# Substitutions in a minibinder against acyl carrier protein

The target is an acyl carrier protein from Chromobacteriaceae: MMDAVEKQIFPVEARVLAVMAATLGADVESMRPQASLVDELYADSLELLDMVMALNDAFGIEIGADDIAGIRTVGDVCSAVRQRLAA

The starting design is a 76-residue minibinder: MRVELEPKGVNPFVRPILVETDEGELYEFPALILQSKREPGAPLRFWVSESEVNMPEDLLEEAIRLAEELINRERQ

The predicted pose of the binder on its target:
Amino acid sequence: MMDAVEKQIFPVEARVLAVMAATLGADVESMRPQASLVDELYADSLELLDMVMALNDAFGIEIGADDIAGIRTVGDVCSAVRQRLAA
Amino acid sequence: MRVELEPKGVNPFVRPILVETDEGELYEFPALILQSKREPGAPLRFWVSESEVNMPEDLLEEAIRLAEELINRERQ
Repeated sequence: MMDAVEKQIFPVEARVLAVMAATLGADVESMRPQASLVDELYADSLELLDMVMALNDAFGIEIGADDIAGIRTVGDVCSAVRQRLAA
Repeated sequence: MRVELEPKGVNPFVRPILVETDEGELYEFPALILQSKREPGAPLRFWVSESEVNMPEDLLEEAIRLAEELINRERQ
């Protein structure tokens, strides 16, 4: 098992942003913590679901619709991943 | 079975679904509205995470079908 993802060699935020860039088709430079997924990155709900499924696979977690309900910004995605990793 | 859709919250694509079964059981769970910007006229559907819903599968399938009928009527 590779626990180094939560340690300093493989920071969680960088991996989250890489998955988000790939699934939402957005540049990492546009993904500031406050950036709105819908209003600024223009994600539709299919793209949000693709993102969540990719994050679940990458981190071995289960983000669901209840988590998505509280996600507006890039920072909210990072927080949701961290919360699931801490569970 | 009766189904209601609650208002959206922070994320515009998530709607809570309320279900009352014929036996009087009540369930509430979040559902993601599947809406593609590339196909704006396509019928809306719901996605749920099965781990967030403790309903028998046949009841959940019926609840989702009714909820999809409701959300698509709201569009008209």

The site spans two parts of the target. One comprises the helical residues S45 to L49 and M53, with V38 and Y42 to D44 in the preceding loop. The other runs from E62 to R72 and includes a short helix, where the acidic D66 and D67 lie among the nonpolar A65, I68 and A69. All structures and binding effects described here are computed rather than measured. Below, residues belong to the binder unless assigned to the target.

## Round 1: E50K

E50K reverses the charge of a loop residue that has no stable contact with the target. With this modification, predicted affinity holds about steady.

K50 makes no stable contact either, which may explain the tolerance, although N11 loses its backbone hydrogen bond with target A69. The starting design remains the current lead.

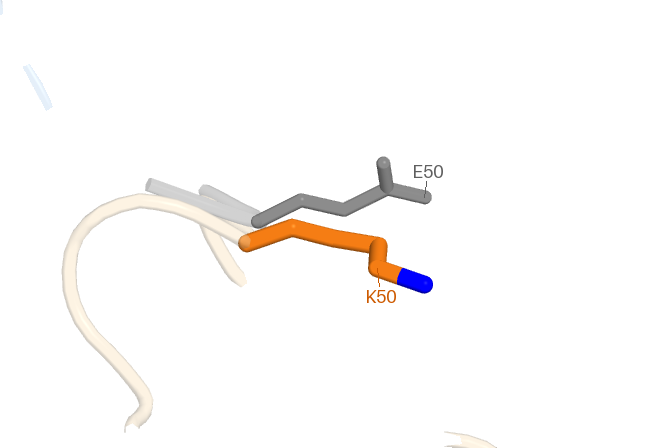
E50K, with the old side chain in gray and the new in orange; target residues, blue in these close-ups, are too distant to appear here. Dashes in these pictures mark polar contacts in a single prediction; the description keeps to bonds found in a majority of the models.

## Round 2: I33L+L34F+E52A

In strand 3, the I33 backbone hydrogen-bonds to target S45, and L34 rests against target L46. Loop residue E52 lies over target G64 to D66 and hydrogen-bonds to the backbone of A65 and D66, despite the nearby acidic side chains. Following I33L+L34F+E52A, predicted affinity decreases sharply.

The variant cannot be placed reliably on the target and is dropped. Loss of the E52 hydrogen bonds is a plausible cause, but the three effects cannot be separated.

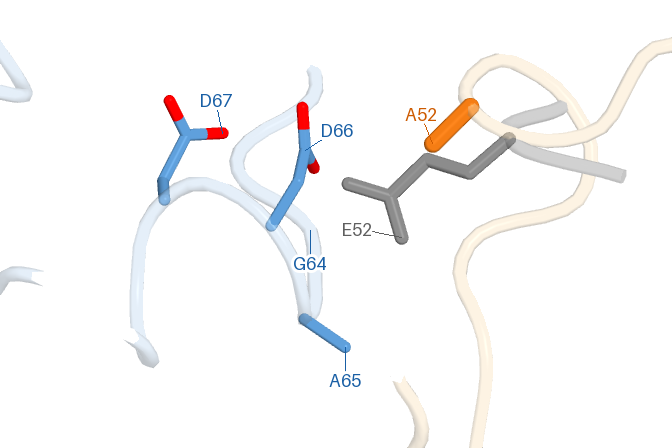
E52A beside target G64, A65, D66 and D67.

## Round 3: I33P

I33P puts proline in strand 3, at a residue whose backbone bonds to target S45. The substitution renders the modelled binder less sticky toward the target.

P33 keeps that bond and L34 gains target L49, but P12, F13 and S36 lose contact with target V38, D44 and L46, respectively. Proline restricts the backbone and lacks an amide hydrogen, so it may distort the strand and shift neighboring loops. The current lead stands.

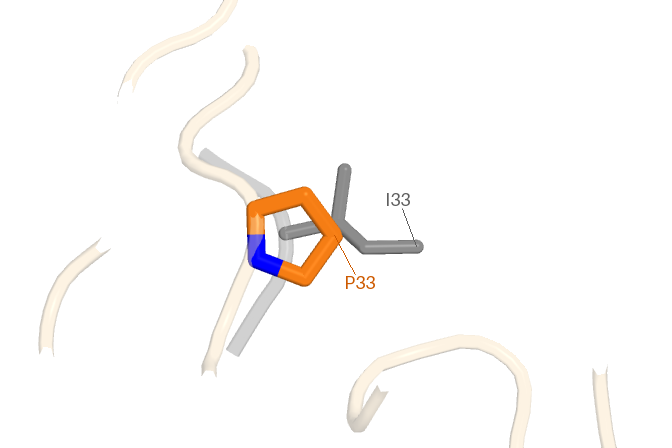
I33P, with no target residue near enough to be drawn.

## Round 4: R2E

R2E replaces a basic residue with an acidic one in strand 1, where there is no persistent target contact. It helps predicted binding.

E2 does not engage the target either, and S51 loses its hydrogen bond to target E62, so the contacts do not explain the gain. The R2E variant becomes the current lead.

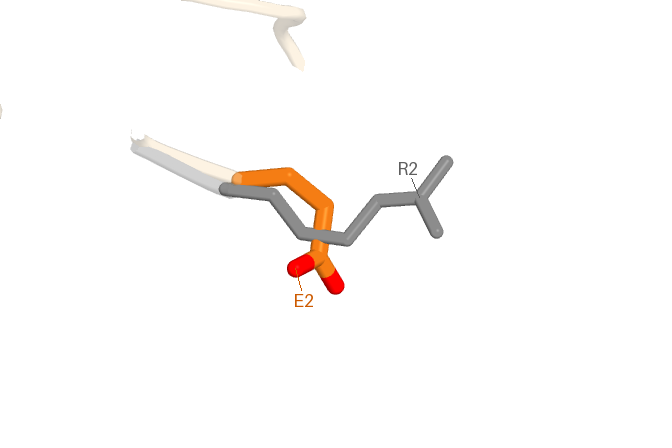
R2E, with no target residue within drawing range.

## Round 5: W47E

W47, in strand 4, lies against target L49, G64 and A65. When the binder is modified through W47E, its computed affinity falls steeply.

No reliable complex emerges. The likely reason is that glutamate removes a broad aromatic surface and brings a charge to a largely nonpolar patch. W47 is retained.

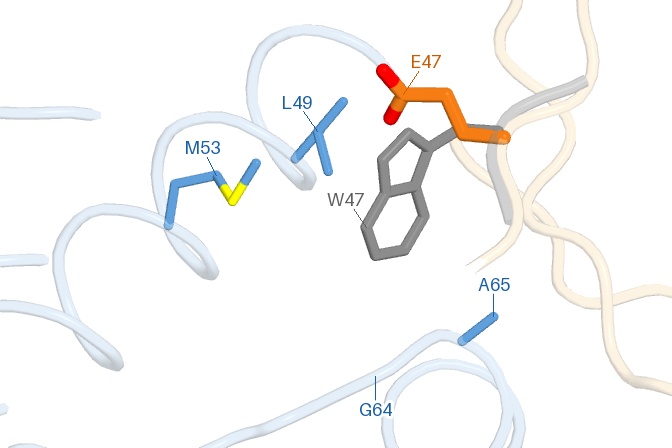
W47E, overlaid on the earlier design's pose, with target L49, M53, G64 and A65.

## Round 6: I33P

I33P now enters the design carrying R2E, again replacing the strand residue that bonds to target S45. Relative to the current lead, expected affinity decreases greatly.

This time the binding mode is uncertain. Proline is unfavorable in both backgrounds, consistent with a need for regular strand geometry, and I33 stays.

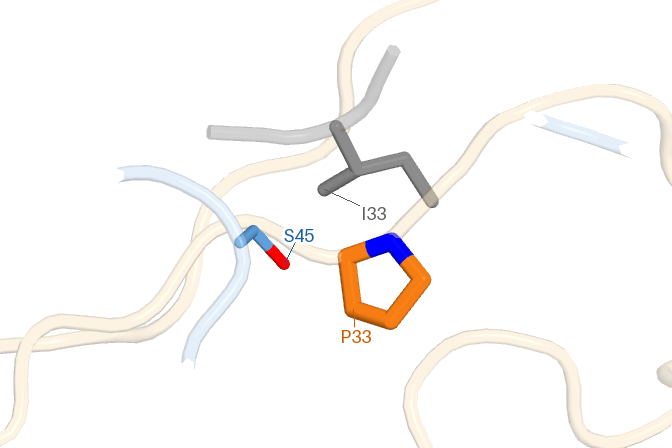
I33P next to target S45.

## Round 7: Q35I

Q35, in the loop after strand 3, hydrogen-bonds to target S45 through its backbone. Q35I makes the binder far less adherent in the prediction.

The variant has no well-defined position on the target and is set aside. Isoleucine branches at its β-carbon, which may disfavor the loop conformation that presents the backbone to target S45.

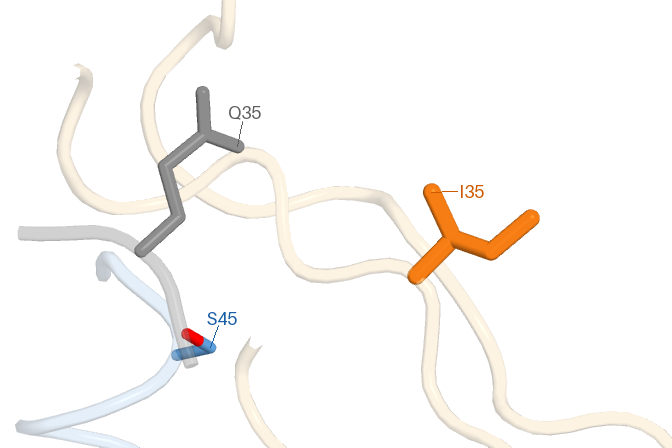
Q35I, superimposed on the earlier design's pose, with target S45.

## Round 8: S49E

S49E lengthens and charges a loop residue that only grazes target G64 and A65. It hurts predicted binding severely.

E49 sits near target E62, and E52 loses its packing against target A65 and D66. Repulsion between the acidic side chains probably unsettles this loop, though the added bulk may contribute. The current lead keeps S49.

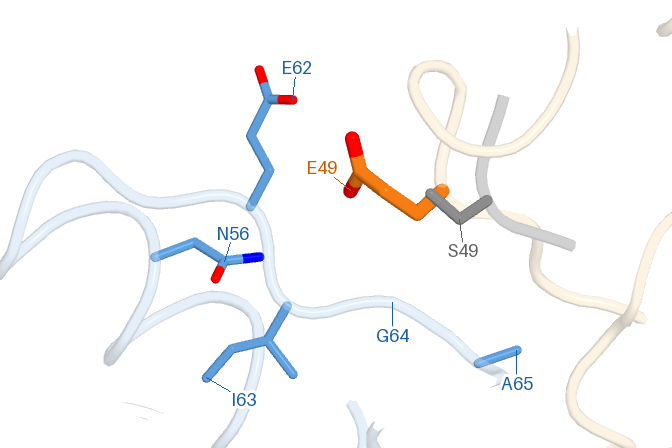
S49E among target N56, E62, I63, G64 and A65.

## Round 9: L32V

L32 extends from strand 3 to target S45, L49 and I68, bridging both parts of the site. With L32V, modelled affinity falls.

V32 touches target L49 and A65 but no longer reaches S45 or I68, and the binder's W47 loses target G64. Valine appears too short to fill the space between the helices, and it is not adopted.

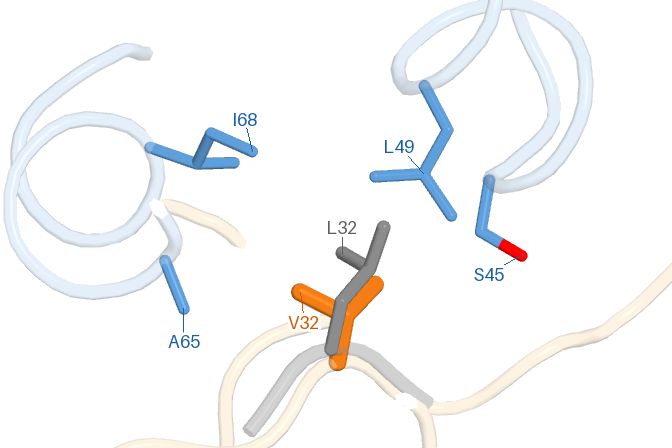
L32V with target S45, L49, A65 and I68.

## Round 10: I33P+Q35G+E39D

I33 and Q35 both offer backbone hydrogen bonds to target S45, while loop residue E39 has no lasting contact. After I33P+Q35G+E39D, predicted affinity is far below that of the current lead.

No dependable pose is found, and the set is discarded. The proline could account for the loss, as it does comparable damage alone in round 6, so the result says little about Q35G or E39D.

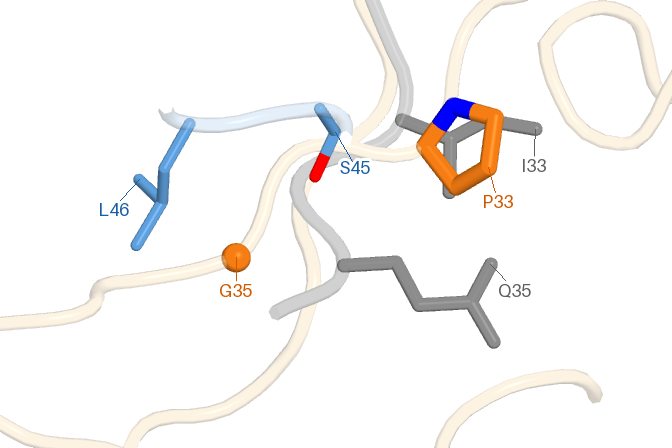
Q35G and I33P near target S45 and L46.

## Round 11: P12D+P30E+E52D

Loop residue P12 touches target V38, P30 in strand 3 meets target A65 and D66, and E52 covers target G64 to D66. P12D+P30E+E52D leaves the binder with a much weaker computed hold on the target.

D12 has no stable contact, and E30 keeps its packing but brings negative charge close to target D66. D52 retains the hydrogen bonds yet packs only against target G64. L34 gains target L49, while N11 and L32 lose some contacts. Charge repulsion and reduced packing probably combine, with no single substitution isolated. None is kept.

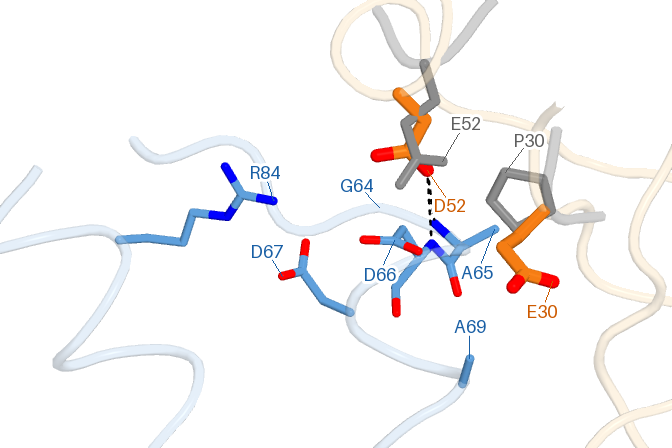
E52D and P30E with target G64, A65, D66, D67, A69 and R84.

## Round 12: V14L

V14L enlarges a strand 2 residue that sits against target I68 and A69. It is predicted to hurt binding.

L14 touches only target A69. N11 loses its contacts with target I68 and changes how it bonds to A69, while the binder's L34 gains target L49. The longer side chain may displace N11 from the short target helix. V14 stays.

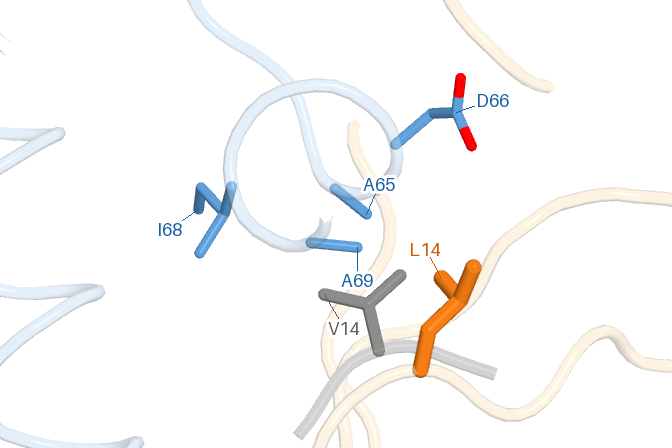
V14L beside target A65, D66, I68 and A69.

## Round 13: V10P+A31M+L34M

Loop residue V10 contacts target R72; in strand 3, A31 skims target A65 and L34 meets target L46. When V10P+A31M+L34M is introduced, expected affinity falls sharply.

P10 loses target R72 and only brushes A69. M31 remains marginal, M34 contacts target L46 and L49, and L32 loses target S45. Proline may disturb the loop carrying N11, but the methionines cannot be excluded as causes. The current lead is unchanged.

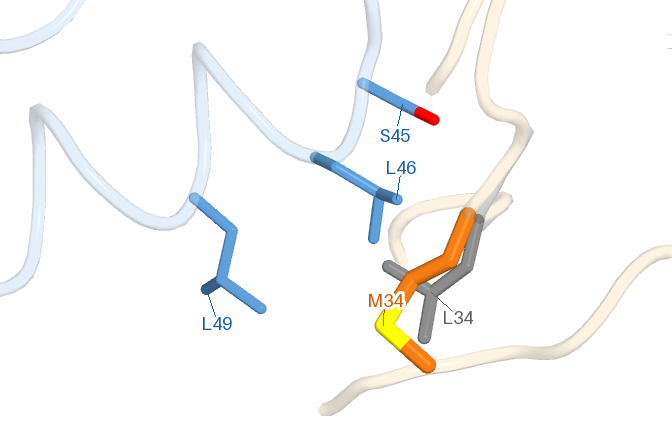
L34M with target S45, L46 and L49.

## Round 14: Q35M

Q35M changes the loop residue whose backbone bonds to target S45. With the current lead as reference, predicted affinity is roughly maintained.

M35 preserves that bonding and adds a backbone hydrogen bond with target L46, and S51 regains target E62. Methionine is nonpolar like isoleucine but lacks its β-branch, suggesting that shape matters more than polarity here. The substitution is not carried forward.

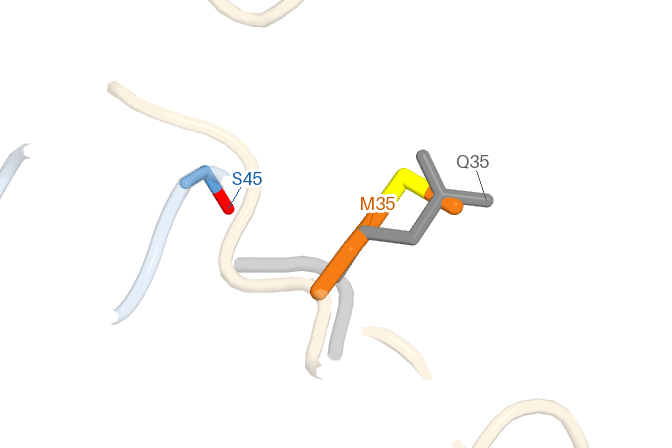
Q35M next to target S45.

## Round 15: P16S+Q35G+E50K

P16 in strand 2 and loop residue E50 make no stable target contacts, whereas the Q35 backbone bonds to target S45. P16S+Q35G+E50K renders the modelled binder far stickier toward the target.

S16 and K50 form no lasting contacts, and G35 still bonds to target S45, though no longer to its backbone. The gains lie elsewhere: K8 forms a salt bridge with target D66 and rests on A69, and the binder's V10 makes a backbone hydrogen bond with target A69. N11 loses its bond to target I68, and L32 and S36 lose packing against target S45 and L46, respectively.

Removing P16 may let the preceding loop settle differently, and K50 may suit the acidic target. However, E50K alone is about neutral in round 1 and the other two are never isolated, so the credit belongs to the combination. All three join R2E in the current lead.

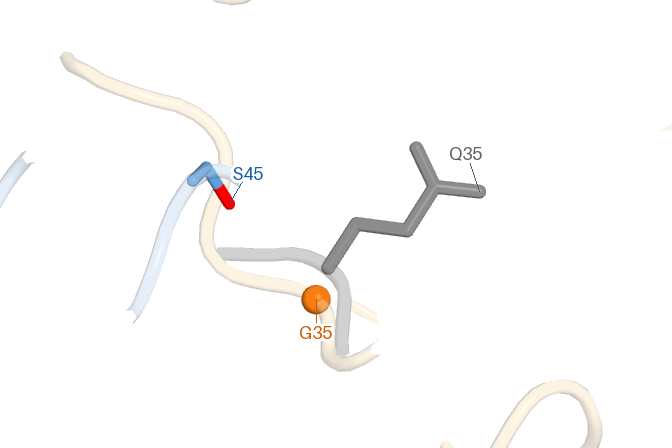
Q35G next to target S45.

## Round 16: W47Y

W47Y substitutes a smaller aromatic ring in strand 4, where tryptophan now covers target L49, M53, G64 and A65. It weakens computed binding.

Y47 reaches only target L49, although S36 regains target L46. Together with W47E, this suggests that the patch needs the breadth of the indole ring. W47 is retained.

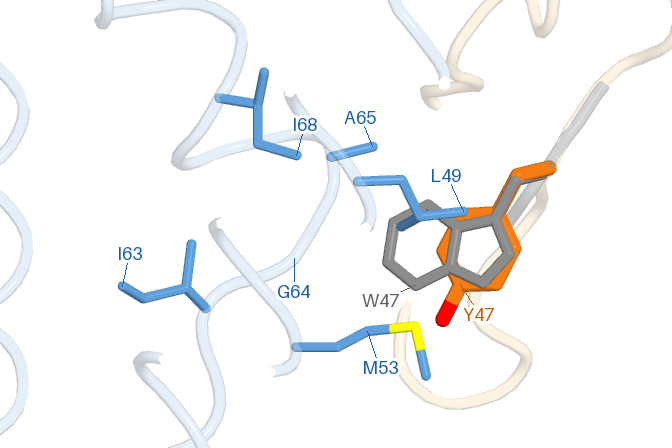
W47Y among target L49, M53, I63, G64, A65 and I68.

## Round 17: P12M+L34H+S36F

P12 contacts target V38, L34 lies against target L46 and L49, and loop residue S36 makes only glancing contact with target D44 and L46. With P12M+L34H+S36F, predicted affinity falls steeply.

The complex is too uncertain for contacts to be assigned. A polar histidine may suit the target leucines poorly, and the larger loop residues may crowd the interface, but these effects are not separated. The variant is dropped.

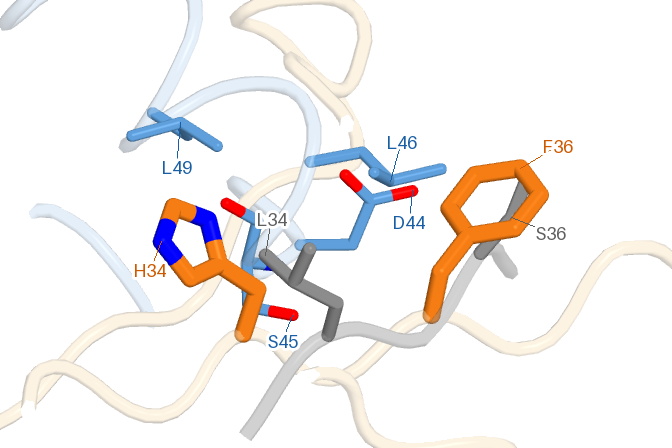
L34H and S36F, overlaid on the earlier design's pose, with target D44, S45, L46 and L49.

## Final design: R2E+P16S+Q35G+E50K

The best design overall comes from round 15: MEVELEPKGVNPFVRSILVETDEGELYEFPALILGSKREPGAPLRFWVSKSEVNMPEDLLEEAIRLAEELINRERQ

It is predicted to bind far better than the starting design, and its interface is modelled with confidence.

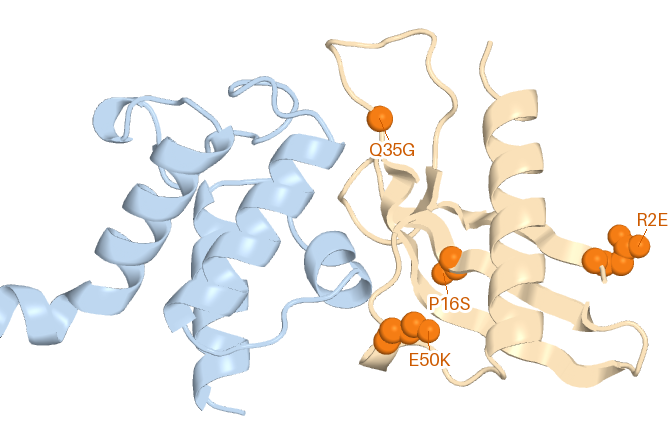
The final complex, with the target in pale blue, the binder in pale orange and the side chains changed by R2E+P16S+Q35G+E50K as orange spheres.

## What the target wants from a binder

The predictions favor closely fitted nonpolar side chains at the center: tryptophan at 47 over target L49, M53, G64 and A65, leucine at 32 between target L49 and I68, and the compact valine at 14 against target I68 and A69. V10, P12, P30 and L34 extend this surface, though they are changed only in combinations. F13, which contacts target V38, D44, S45 and L48, is never varied.

Around that center, the favored design uses polar contacts. The backbones of residues 33 and 35 bond to target S45, V10 and N11 to the backbone of target A69, and E52 to the backbone of target A65 and D66. K8 and K37 form salt bridges with target D66 and E47, respectively. Position 35 accepts glutamine, methionine or, in the final combination, glycine.

The predictions disfavor proline at 33, β-branched isoleucine at 35, smaller residues at 32 and 47, and leucine at 14. They also argue against new acidic side chains near target E62 and, less directly, D66. Both predicted gains leave the central side chains intact and involve positions without stable target contacts, so such positions merit attention too.